Target, a DUF2272 domain-containing protein from Hyphomicrobiales: MKANIFAARVVLALALSHSPLAAEPAYDMGILRAMVNDLDHHDPYMRLNGAVAACLAGEGDQYLTTSWFEDHGWKPRVDADMGIVEMRKPGADNMFAWVAEDGSSCRVWSEEIGTAAVKTLLKDLMLAARIRAEKSTGENGCSGLTLVAGNVGYSVEITSSGNDPVCNAADNSAVHFIRAEG

Starting binder, a nanobody: QVKLEESGGGLVQAGGSLRLSCAASERNFPISAMAWFRQAPGAEREFVAVILLDGSRMYYADSVKGRFTISRDNAKVTVYLQMNNLKREDTAVYFCAVLIYSDNEKTITFKLYWGQGTQVTVSS

In silico complex, binder last:
């Protein structure tokens, strides 16, 4: 490029300071991988943090996502009719995850941790992992975010658990990560 | 603006211990998380440990888990890194970082501030 050296230097400096190529996978992925170790935790809140981290560390890949859970003793059950792999930790039946077979989504369910606590958990996880988000509204009309973890974009919604979700519940929740189409 | 001052680095024999400190100065705003990163010559800066505001949630890189302990003193706005059983692979410049949370109507984001770094050298 010989047309404008000054412009090229300015563009390069801005690109390096704000560039997706200078995005720091080691920063957010390293911290997310450290948080995946919480999948072994006896405290349900910490275990939920581990499951949320595993969804994000899975990078939209079903096999990578389920491998994070399996490496920490969670057991898969394939449900072909729903197109999901259900992940459960033996002895901790109040929490499970649904990982879409095509990698399009990861959802974490809790029958003991409410929506307000999950909102705080997600914000703390994002802060630690250096993930920024835009606020949004999910398909159920509830609090949502759009964010990028590593190189994968997600829409996220927090609801109560169950088939007829509502936006607020004191003692149950679901966090639904939907991969944005590339 | 937040200024960070690291201390406690130096030369230590393998198997030894060091304690790093990082104090934040002039703060009119709550610091949401404090962290340590390190950079070996010719390598990228890598995550070591992070501690959240509540002081009870800490996360460590696998390479240091069980040997390093992060802690914070909120009154002094200081983060510490206790490094035990040091190995040659721990040789690096250690950087303190602080994160300040911003949650507004449209976004959830943060500001990140870095210290100048302190050298840790582990000899055999």
């Amino acid at each position: 490029m010989k047309a404008n050296i000054f412009a090229a230097r300015v563009v390069l400096a801005l690109a390096l300071s704000h560039s997706p190529l200078a995005a720091e996978p080691a920063y957010d992925m390293g911290i997310l991988r450290a948080m995946v170790n919480d999948l072994d935790h006896h405290d349900p809140y910490m275990r939920l943090n581990g499951a949320v981290a595993a969804c994000l560390a899975g990078e939209g890949d079903q096999y990578l996502t389920t491998s994070w859970f399996e490496d920490h003793g969670w057991k898969p059950r394939v449900d072909a009719d729903m197109g999901i792999v259900e992940m459960r930790k033996p002895g901790a039946d109040n929490m499970f995850a649904w990982v879409a077979e095509d990698g399009s989504s990861c959802r974490v369910w809790s029958e003991e941790i409410g929506t307000a606590a999950v909102k705080t958990l997600l914000k703390d996880l994002m802060l630690a992992a250096r993930i920024r988000a835009e606020k949004s509204t999910g398909e159920n009309g509830c609090s949502g975010l759009t964010l990028v973890a590593g190189n994968v974009g997600y829409s996220v919604e927090i609801t109560s658990s169950g088939n007829d979700p509502v936006c607020n519940a004191a003692d149950n929740s679901a966090v639904h990560f939907i991969r944005a189409e590339g | 603006q937040v200024k960070l001052e690291e201390s406690g680095g130096g030369l230590v024999q393998a198997g030894g211990s060091l304690r790093l400190s990082c104090a934040a100065s002039e703060r009119n705003f709550p610091i949401s998380a404090m962290a340590w990163f390190r950079q070996a010559p010719g390598a990228e800066r890598e995550f070591v440990a992070v501690i959240l505001l509540d002081g009870s949630r800490m996360y460590y890189a696998d390479s240091v888990k069980g040997r390093f302990t992060i802690s914070r003193d909120n009154a002094k706005v200081t983060v510490y890194l206790q490094m035990n059983n040091l190995k040659r692979e721990d040789t690096a410049v250690y950087f303190c970082a602080v994160l300040i949370y911003s949650d507004n109507e449209k976004t959830i984001t943060f500001k990140l501030y870095w210290g100048q770094g302190t050298q840790v050298t582990v000899s055999s």

The site on the target includes helical residues from Gly30 to Asn49 and from Lys123 to Ala128, followed by a loop (Arg130 to Ala133) and a strand (Glu134, Lys135). The nanobody's CDR2 meets the helices, while CDR3 lies along the second helical stretch, the loop and the strand. Numbering is sequential along each chain and follows no antibody scheme. All structures and binding outcomes here are computed, not measured.

Each variant is built on the template, the best design so far, beginning with the starting binder.

Q: In CDR3, Thr109 hydrogen-bonds to target Arg132, and Phe110 rests against target Leu127, Arg130, Ile131 and Arg132. With T109W and F110D, is predicted binding increased, decreased or unchanged?

A: Decreased. Asp110 forms a salt bridge with target Arg130 but gives up the ring's other contacts, and Trp109 touches target Arg132 without the hydrogen bond. The charge pair probably cannot repay these losses.

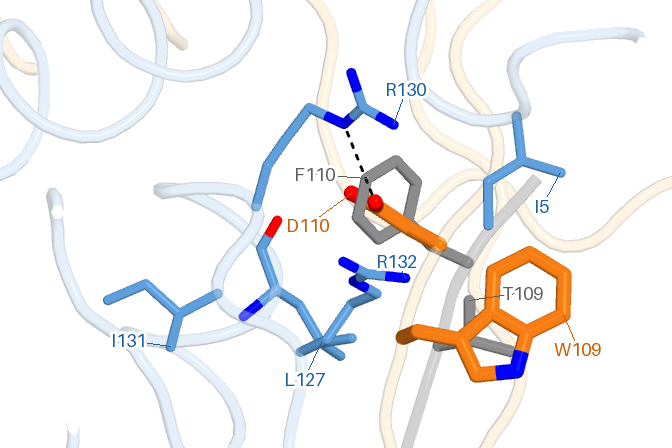
F110D and T109W near target Leu127, Arg130 and Arg132, with old side chains in gray, new ones in orange and target residues in blue. In every panel, a dashed line is a polar contact in that particular model; the description keeps to bonds found in a majority of the models.

Q: T109Y and F110W change the same pair, and L112F replaces a CDR3 leucine that only grazes target Arg130. Does this variant gain or lose affinity?

A: It is predicted to lose a great deal. Phe112 lies against target Arg130, but Trp110 no longer reaches target Ile131 or Arg132, and Tyr109 lacks the threonine's hydrogen bond. The larger rings may fit this loop poorly.

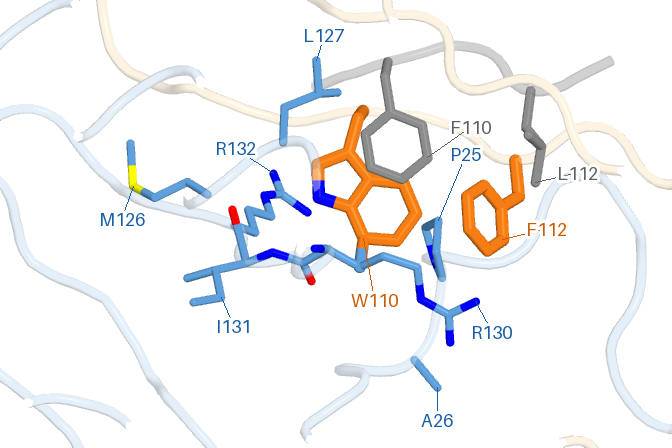
F110W and L112F, with target Leu127, Arg130, Ile131 and Arg132.

Q: Lys106 in CDR3 pairs backbone to backbone with target Lys135, and binder Leu112 skims target Arg130. After K106R and L112E, how well does the nanobody bind?

A: Probably better than before, and this variant becomes the template. Arg106 keeps the backbone bond, while Glu112 adds a salt bridge to target Arg130. That bridge is the likelier cause, though neither mutation is tested alone.

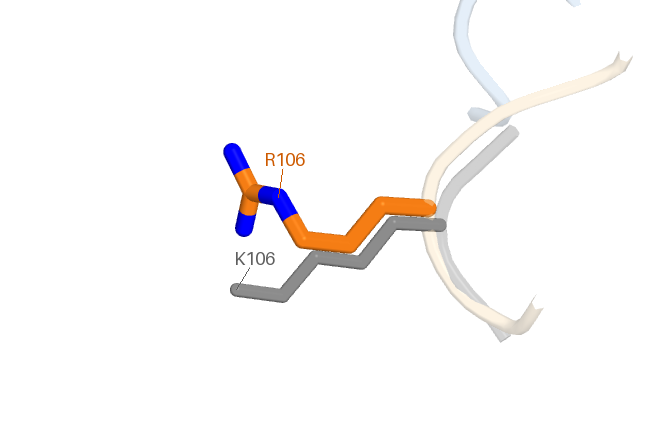
K106R, with no target residue near enough to be drawn.

Q: Leu52 in CDR2 contacts target Ala128, and Thr107 in CDR3 brushes target Ala133 through Lys135. If I introduce L52R and T107R, what happens to binding?

A: Predicted binding stays about level, so the template stands. The pose shifts, Arg107 leans on target Glu134, and Arg52 forms a salt bridge with target Asp124. Binder Arg57 loses its own bridge to that aspartate, so the exchange may simply cancel out.

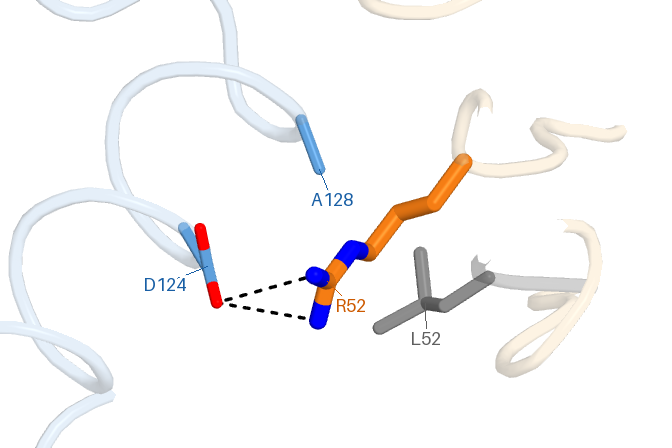
L52R beside target Asp124 and Ala128.

Q: Binder Thr109 hydrogen-bonds to target Arg132, and binder Glu112 pairs with target Arg130. Are T109S and E112R likely to strengthen binding?

A: No, they probably weaken it. In a shifted pose, Arg112 finds salt bridges to target Glu24 and Asp28 but puts a positive charge beside target Arg130. Ser109 loses the hydrogen bond. Either the repulsion or the missing bond could be responsible.

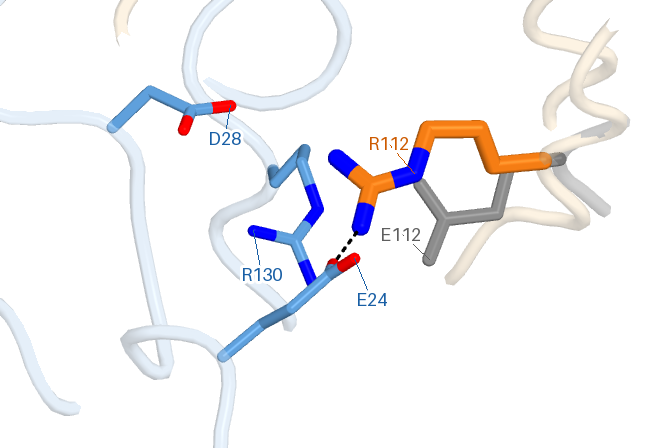
E112R with target Glu24, Asp28 and Arg130, the old binder overlaid on the new pose.

Q: In CDR3, Asp103 forms a salt bridge with target Lys135, and the backbone of Asn104 hydrogen-bonds to the same lysine. Do D103F and N104G leave predicted binding increased, decreased or unchanged?

A: Essentially unchanged, and neither is kept. Both links disappear, but Phe103 settles against target Lys123, and binder Tyr101 gains hydrogen bonds to target Lys123 and Asp124. The gains plausibly offset the losses.

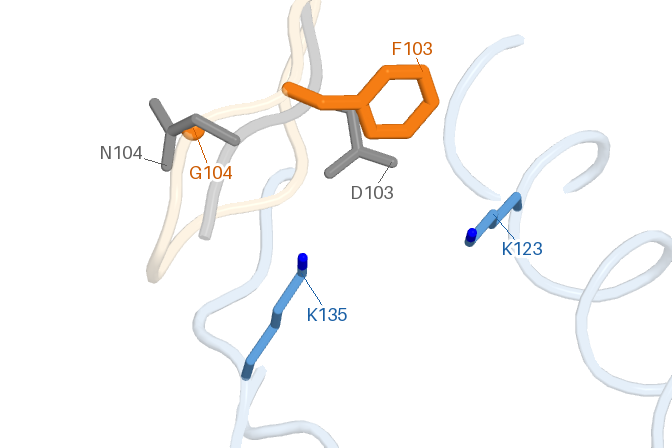
D103F and N104G, with target Lys123 and Lys135.

Q: Tyr59 in CDR2 covers target Ala34, Met35 and Asp38 and hydrogen-bonds to target Asp38 and Asn49. Leu99 in CDR3 touches target Leu127 and Arg130. Does the Y59R, L99R variant gain or lose affinity?

A: It loses predicted affinity. Arg59 forms a salt bridge with target Asp38 but leaves target Ala34 and Asn49. Arg99 bonds to the target backbone at Leu127 and Ala128, yet sits near the positive target Arg130. Lost ring packing and repulsion may both contribute.

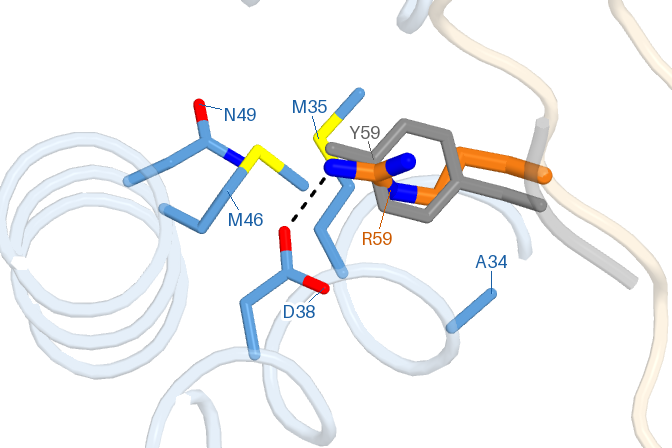
Y59R among target Ala34, Met35, Asp38 and Asn49.

Q: Binder Tyr59 sits by target Ala34, Met35 and Asp38, binder Phe110 spans target Leu127 and the loop, and binder Glu112 bridges to target Arg130. After Y59R, F110Y and E112S, how well does the nanobody bind?

A: Probably far less well. The pose moves, Arg59 again loses target Ala34, and Tyr110 holds the loop but loses target Leu127. Ser112 offers hydrogen bonds to target Glu24 and Arg130 in place of the salt bridge. Disturbing several anchors together may explain the size of the drop.

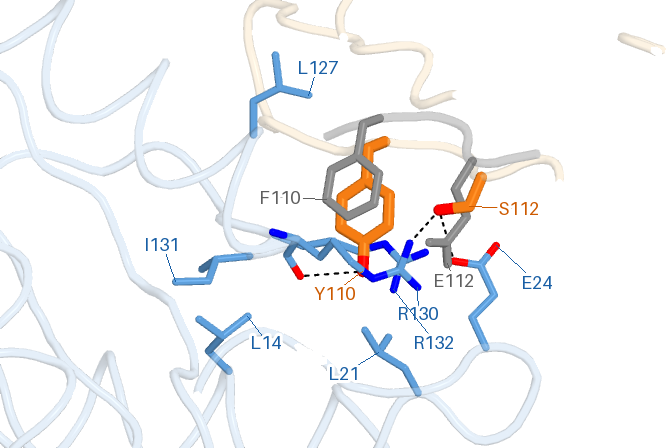
F110Y and E112S, with target Glu24, Leu127, Arg130 and Arg132.

Q: Suppose I pair Y59R with E112Q, again replacing the binder's partners for target Asp38 and Arg130. What happens to binding?

A: Predicted binding decreases. Gln112 hydrogen-bonds to target Glu24 and Arg130 but carries no charge. Arg59 pairs with target Asp38, and, as in the other Y59R variants, binder Arg57 slips off target Met46. The recurrence suggests that arginine suits position 59 poorly, although it is never the sole mutation.

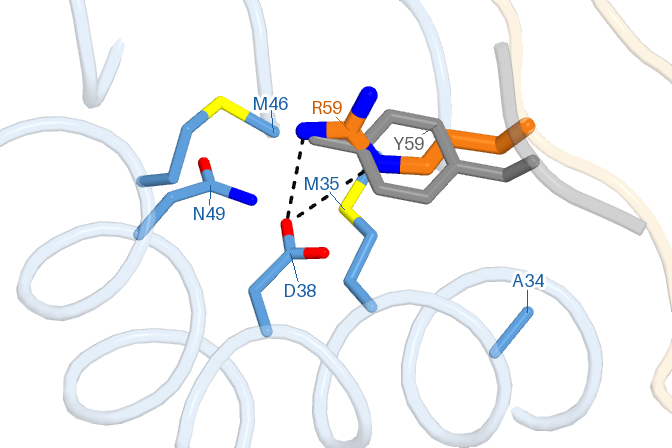
Y59R with target Met35, Asp38 and Met46.

Q: Arg57 in CDR2 touches target Met46 and forms a salt bridge with target Asp124. Binder Asn104 bonds to target Lys135, and binder Phe110 lies against the target loop. Are R57V, N104Q and F110R likely to strengthen binding?

A: No, they probably weaken it greatly. The pose shifts, and although Gln104 keeps the backbone bond, Val57 makes no lasting contact. Arg110 bonds to the backbone of target Arg130 but brings its charge close to target Arg130 and Arg132. Repulsion probably compounds the lost packing.

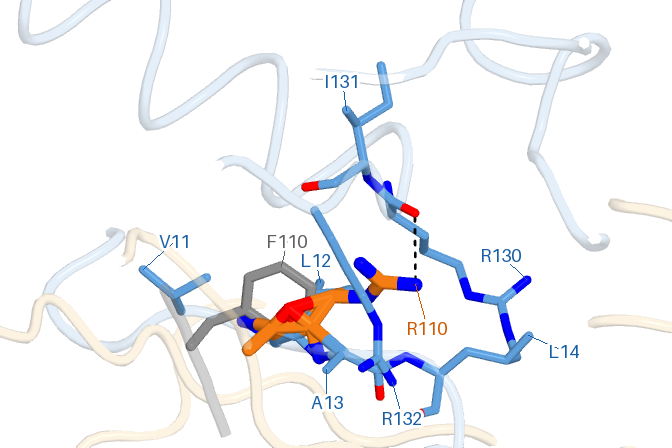
F110R next to target Arg130, Ile131 and Arg132.

Q: Binder Leu99 contacts target Leu127 and Arg130, and binder Asp103 pairs with target Lys135. With L99F and D103R, is predicted binding increased, decreased or unchanged?

A: About unchanged, so the template stays. Phe99 touches only target Arg130, and Arg103 finds no stable partner. Together with the D103F variant, this suggests that the salt bridge from position 103 is dispensable.

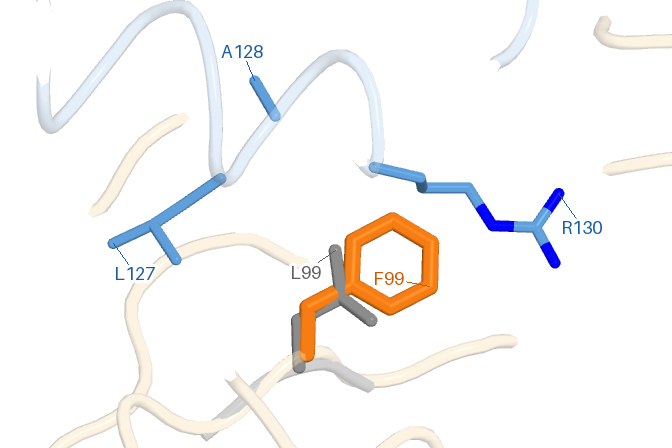
L99F with target Leu127, Ala128 and Arg130.

Q: L99I replaces that same leucine, and T107Y replaces the threonine that lightly touches target Ala133 through Lys135. Does this variant gain or lose affinity?

A: It gains predicted affinity and becomes the template. Ile99 keeps only target Arg130, Tyr107 lies against target Glu134, and a shift in pose brings binder Ile108 onto target Leu127. CDR3 may be better seated overall, but neither mutation can be credited alone.

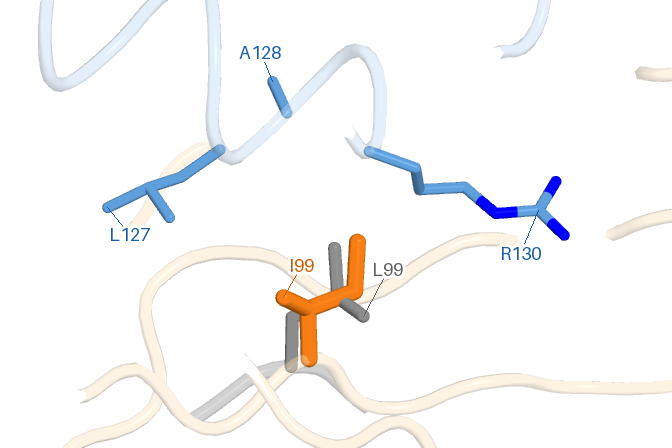
L99I with target Leu127, Ala128 and Arg130.

Q: Binder Ile108 nestles among target Met126, Leu127, Lys135 and Leu145, while binder Phe110 still covers target Leu127 and the loop. After I108V and F110R, how well does the nanobody bind?

A: Probably less well than before. The shorter Val108 keeps its backbone bond to target Ala133 but misses target Leu127 and Leu145. Arg110 loses target Ile131 and Arg132 and sits by the like-charged target Arg130. Both mutations appear to thin out the hydrophobic packing.

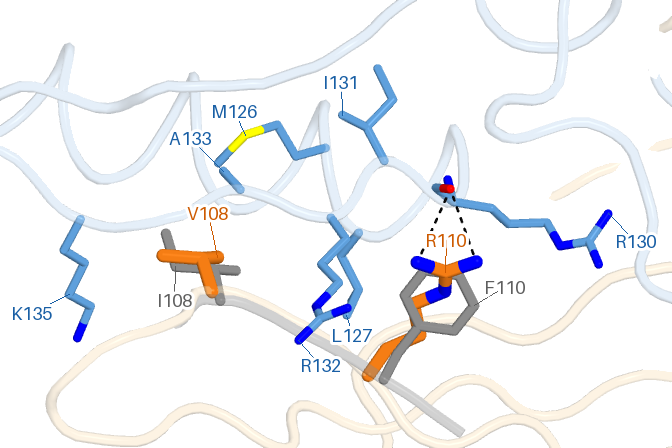
I108V and F110R, with target Met126, Leu127, Arg130 and Ala133.

Q: Ser56 in CDR2 has no steady partner. In CDR3, Tyr101 rests on target Lys123 and Leu127, and Glu105 grazes target Lys135. If I introduce S56D, Y101D and E105P, what happens to binding?

A: Predicted binding increases, and all three mutations enter the template. Asp101 forms a salt bridge with target Lys123 while staying against target Leu127. Asp56 and Pro105 add no contacts, so the bridge is the most visible explanation, although proline might also stiffen CDR3. Elsewhere, binder Asp54 now sits near the like-charged target Asp124.

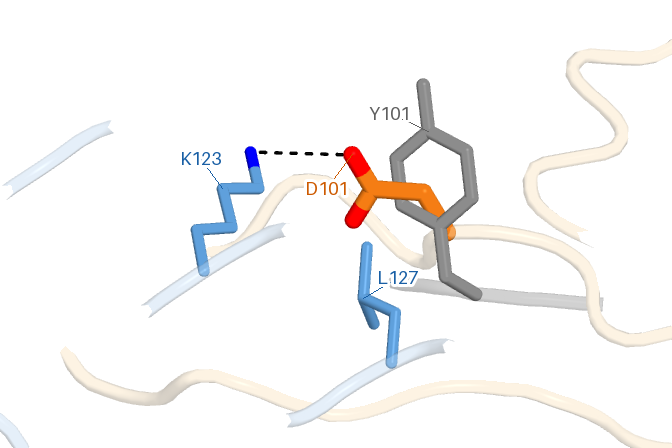
Y101D beside target Lys123 and Leu127.

Q: Binder Arg106 shares a backbone bond with target Lys135, and binder Tyr107 contacts target Glu134. Do R106E and Y107V leave predicted binding increased, decreased or unchanged?

A: Roughly unchanged, and the template is retained. Glu106 and Val107 make the same contacts as their predecessors. A bond between backbones needs no particular side chain, which probably explains why the charge reversal is tolerated.

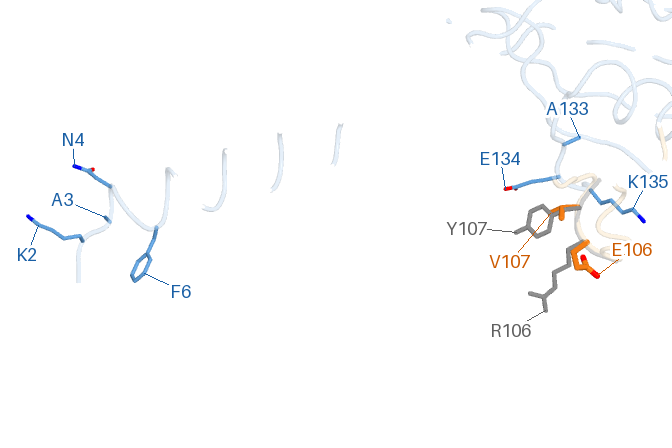
R106E and Y107V along target Ala133, Glu134 and Lys135.

Q: D54S replaces the binder aspartate near target Asp124, while R106N and Y107S change the partners of target Lys135 and Glu134. Does this variant gain or lose affinity?

A: Neither; predicted affinity is about the same, and the template stands. Ser54 hydrogen-bonds to target Asp124, and Asn106 and Ser107 preserve the strand contacts. Any relief from repulsion may be offset by the hydrogen bonds that binder Asn104 and Thr109 lose.

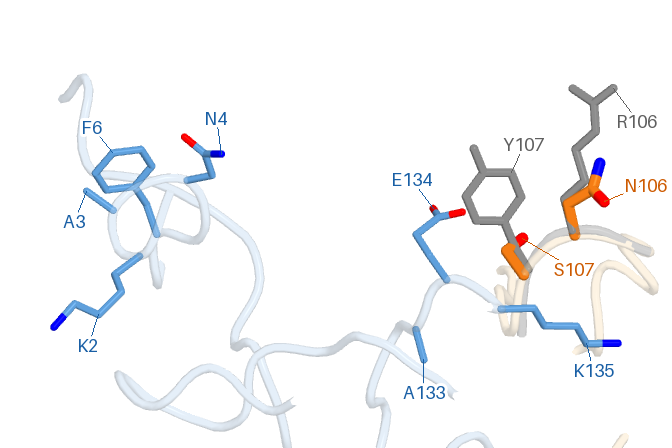
R106N and Y107S along target Ala133, Glu134 and Lys135.

Q: Binder Tyr59 hydrogen-bonds to target Asp38, binder Ile99 touches target Arg130, and binder Phe110 covers target Leu127 and the loop. Are Y59F, I99E and F110A likely to strengthen binding?

A: No, they probably weaken it. Phe59 keeps the ring contacts without the hydrogen bond, Glu99 gains a salt bridge to target Arg130, and Ala110 scarcely reaches target Leu127. Losing the ring at 110 is a likely cause, though the missing hydroxyl at 59 may share the blame.

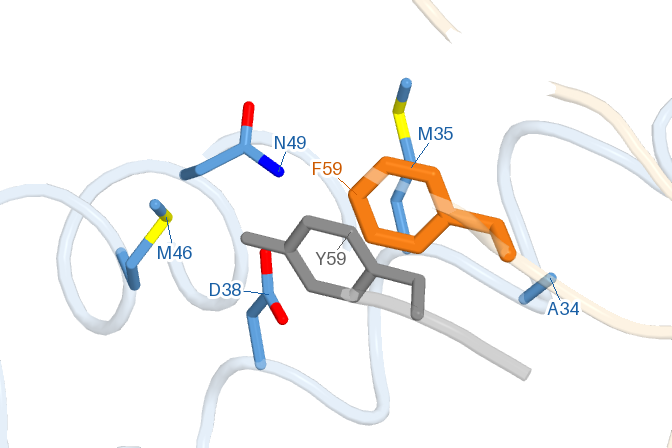
Y59F among target Ala34, Met35 and Asp38.

The best design carries S56D, L99I, Y101D, E105P, K106R, T107Y and L112E. It is predicted to bind far better than the starting nanobody, and its interface is modelled with confidence.

Its sequence: QVKLEESGGGLVQAGGSLRLSCAASERNFPISAMAWFRQAPGAEREFVAVILLDGDRMYYADSVKGRFTISRDNAKVTVYLQMNNLKREDTAVYFCAVIIDSDNPRYITFKEYWGQGTQVTVSS

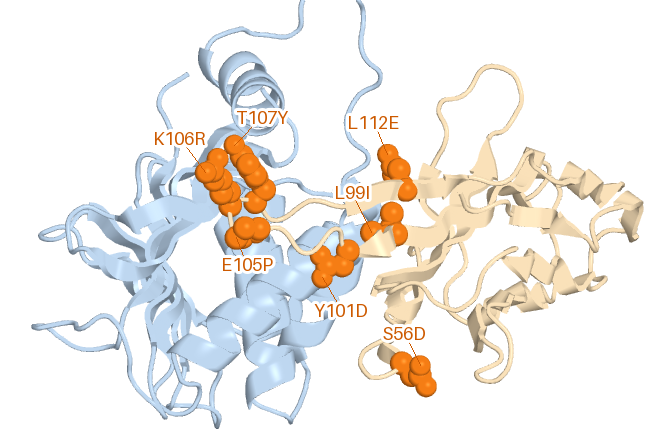
The whole final complex, with the target in pale blue, the binder in pale orange and side chains that differ from the start as orange spheres.

The predictions favor a binder that keeps a hydrophobic core: Phe110 against target Leu127 and the adjoining loop, Ile108 reaching target Met126 and Leu145, and Tyr59 over target Ala34 and Met35 with a hydrogen bond to target Asp38. Binder Thr109 adds a hydrogen bond to target Arg132. Every variant altering these positions fares worse, though always with other mutations present.

Around that core, the predictions favor acidic side chains facing the target's basic ones, with Glu112 at target Arg130 and Asp101 at target Lys123. Binder positions 103, 106 and 107 accept varied side chains. The changes to avoid are placing positive charge near target Arg130, enlarging or shrinking the ring at binder position 110, and trading a well-packed aromatic residue for a salt bridge.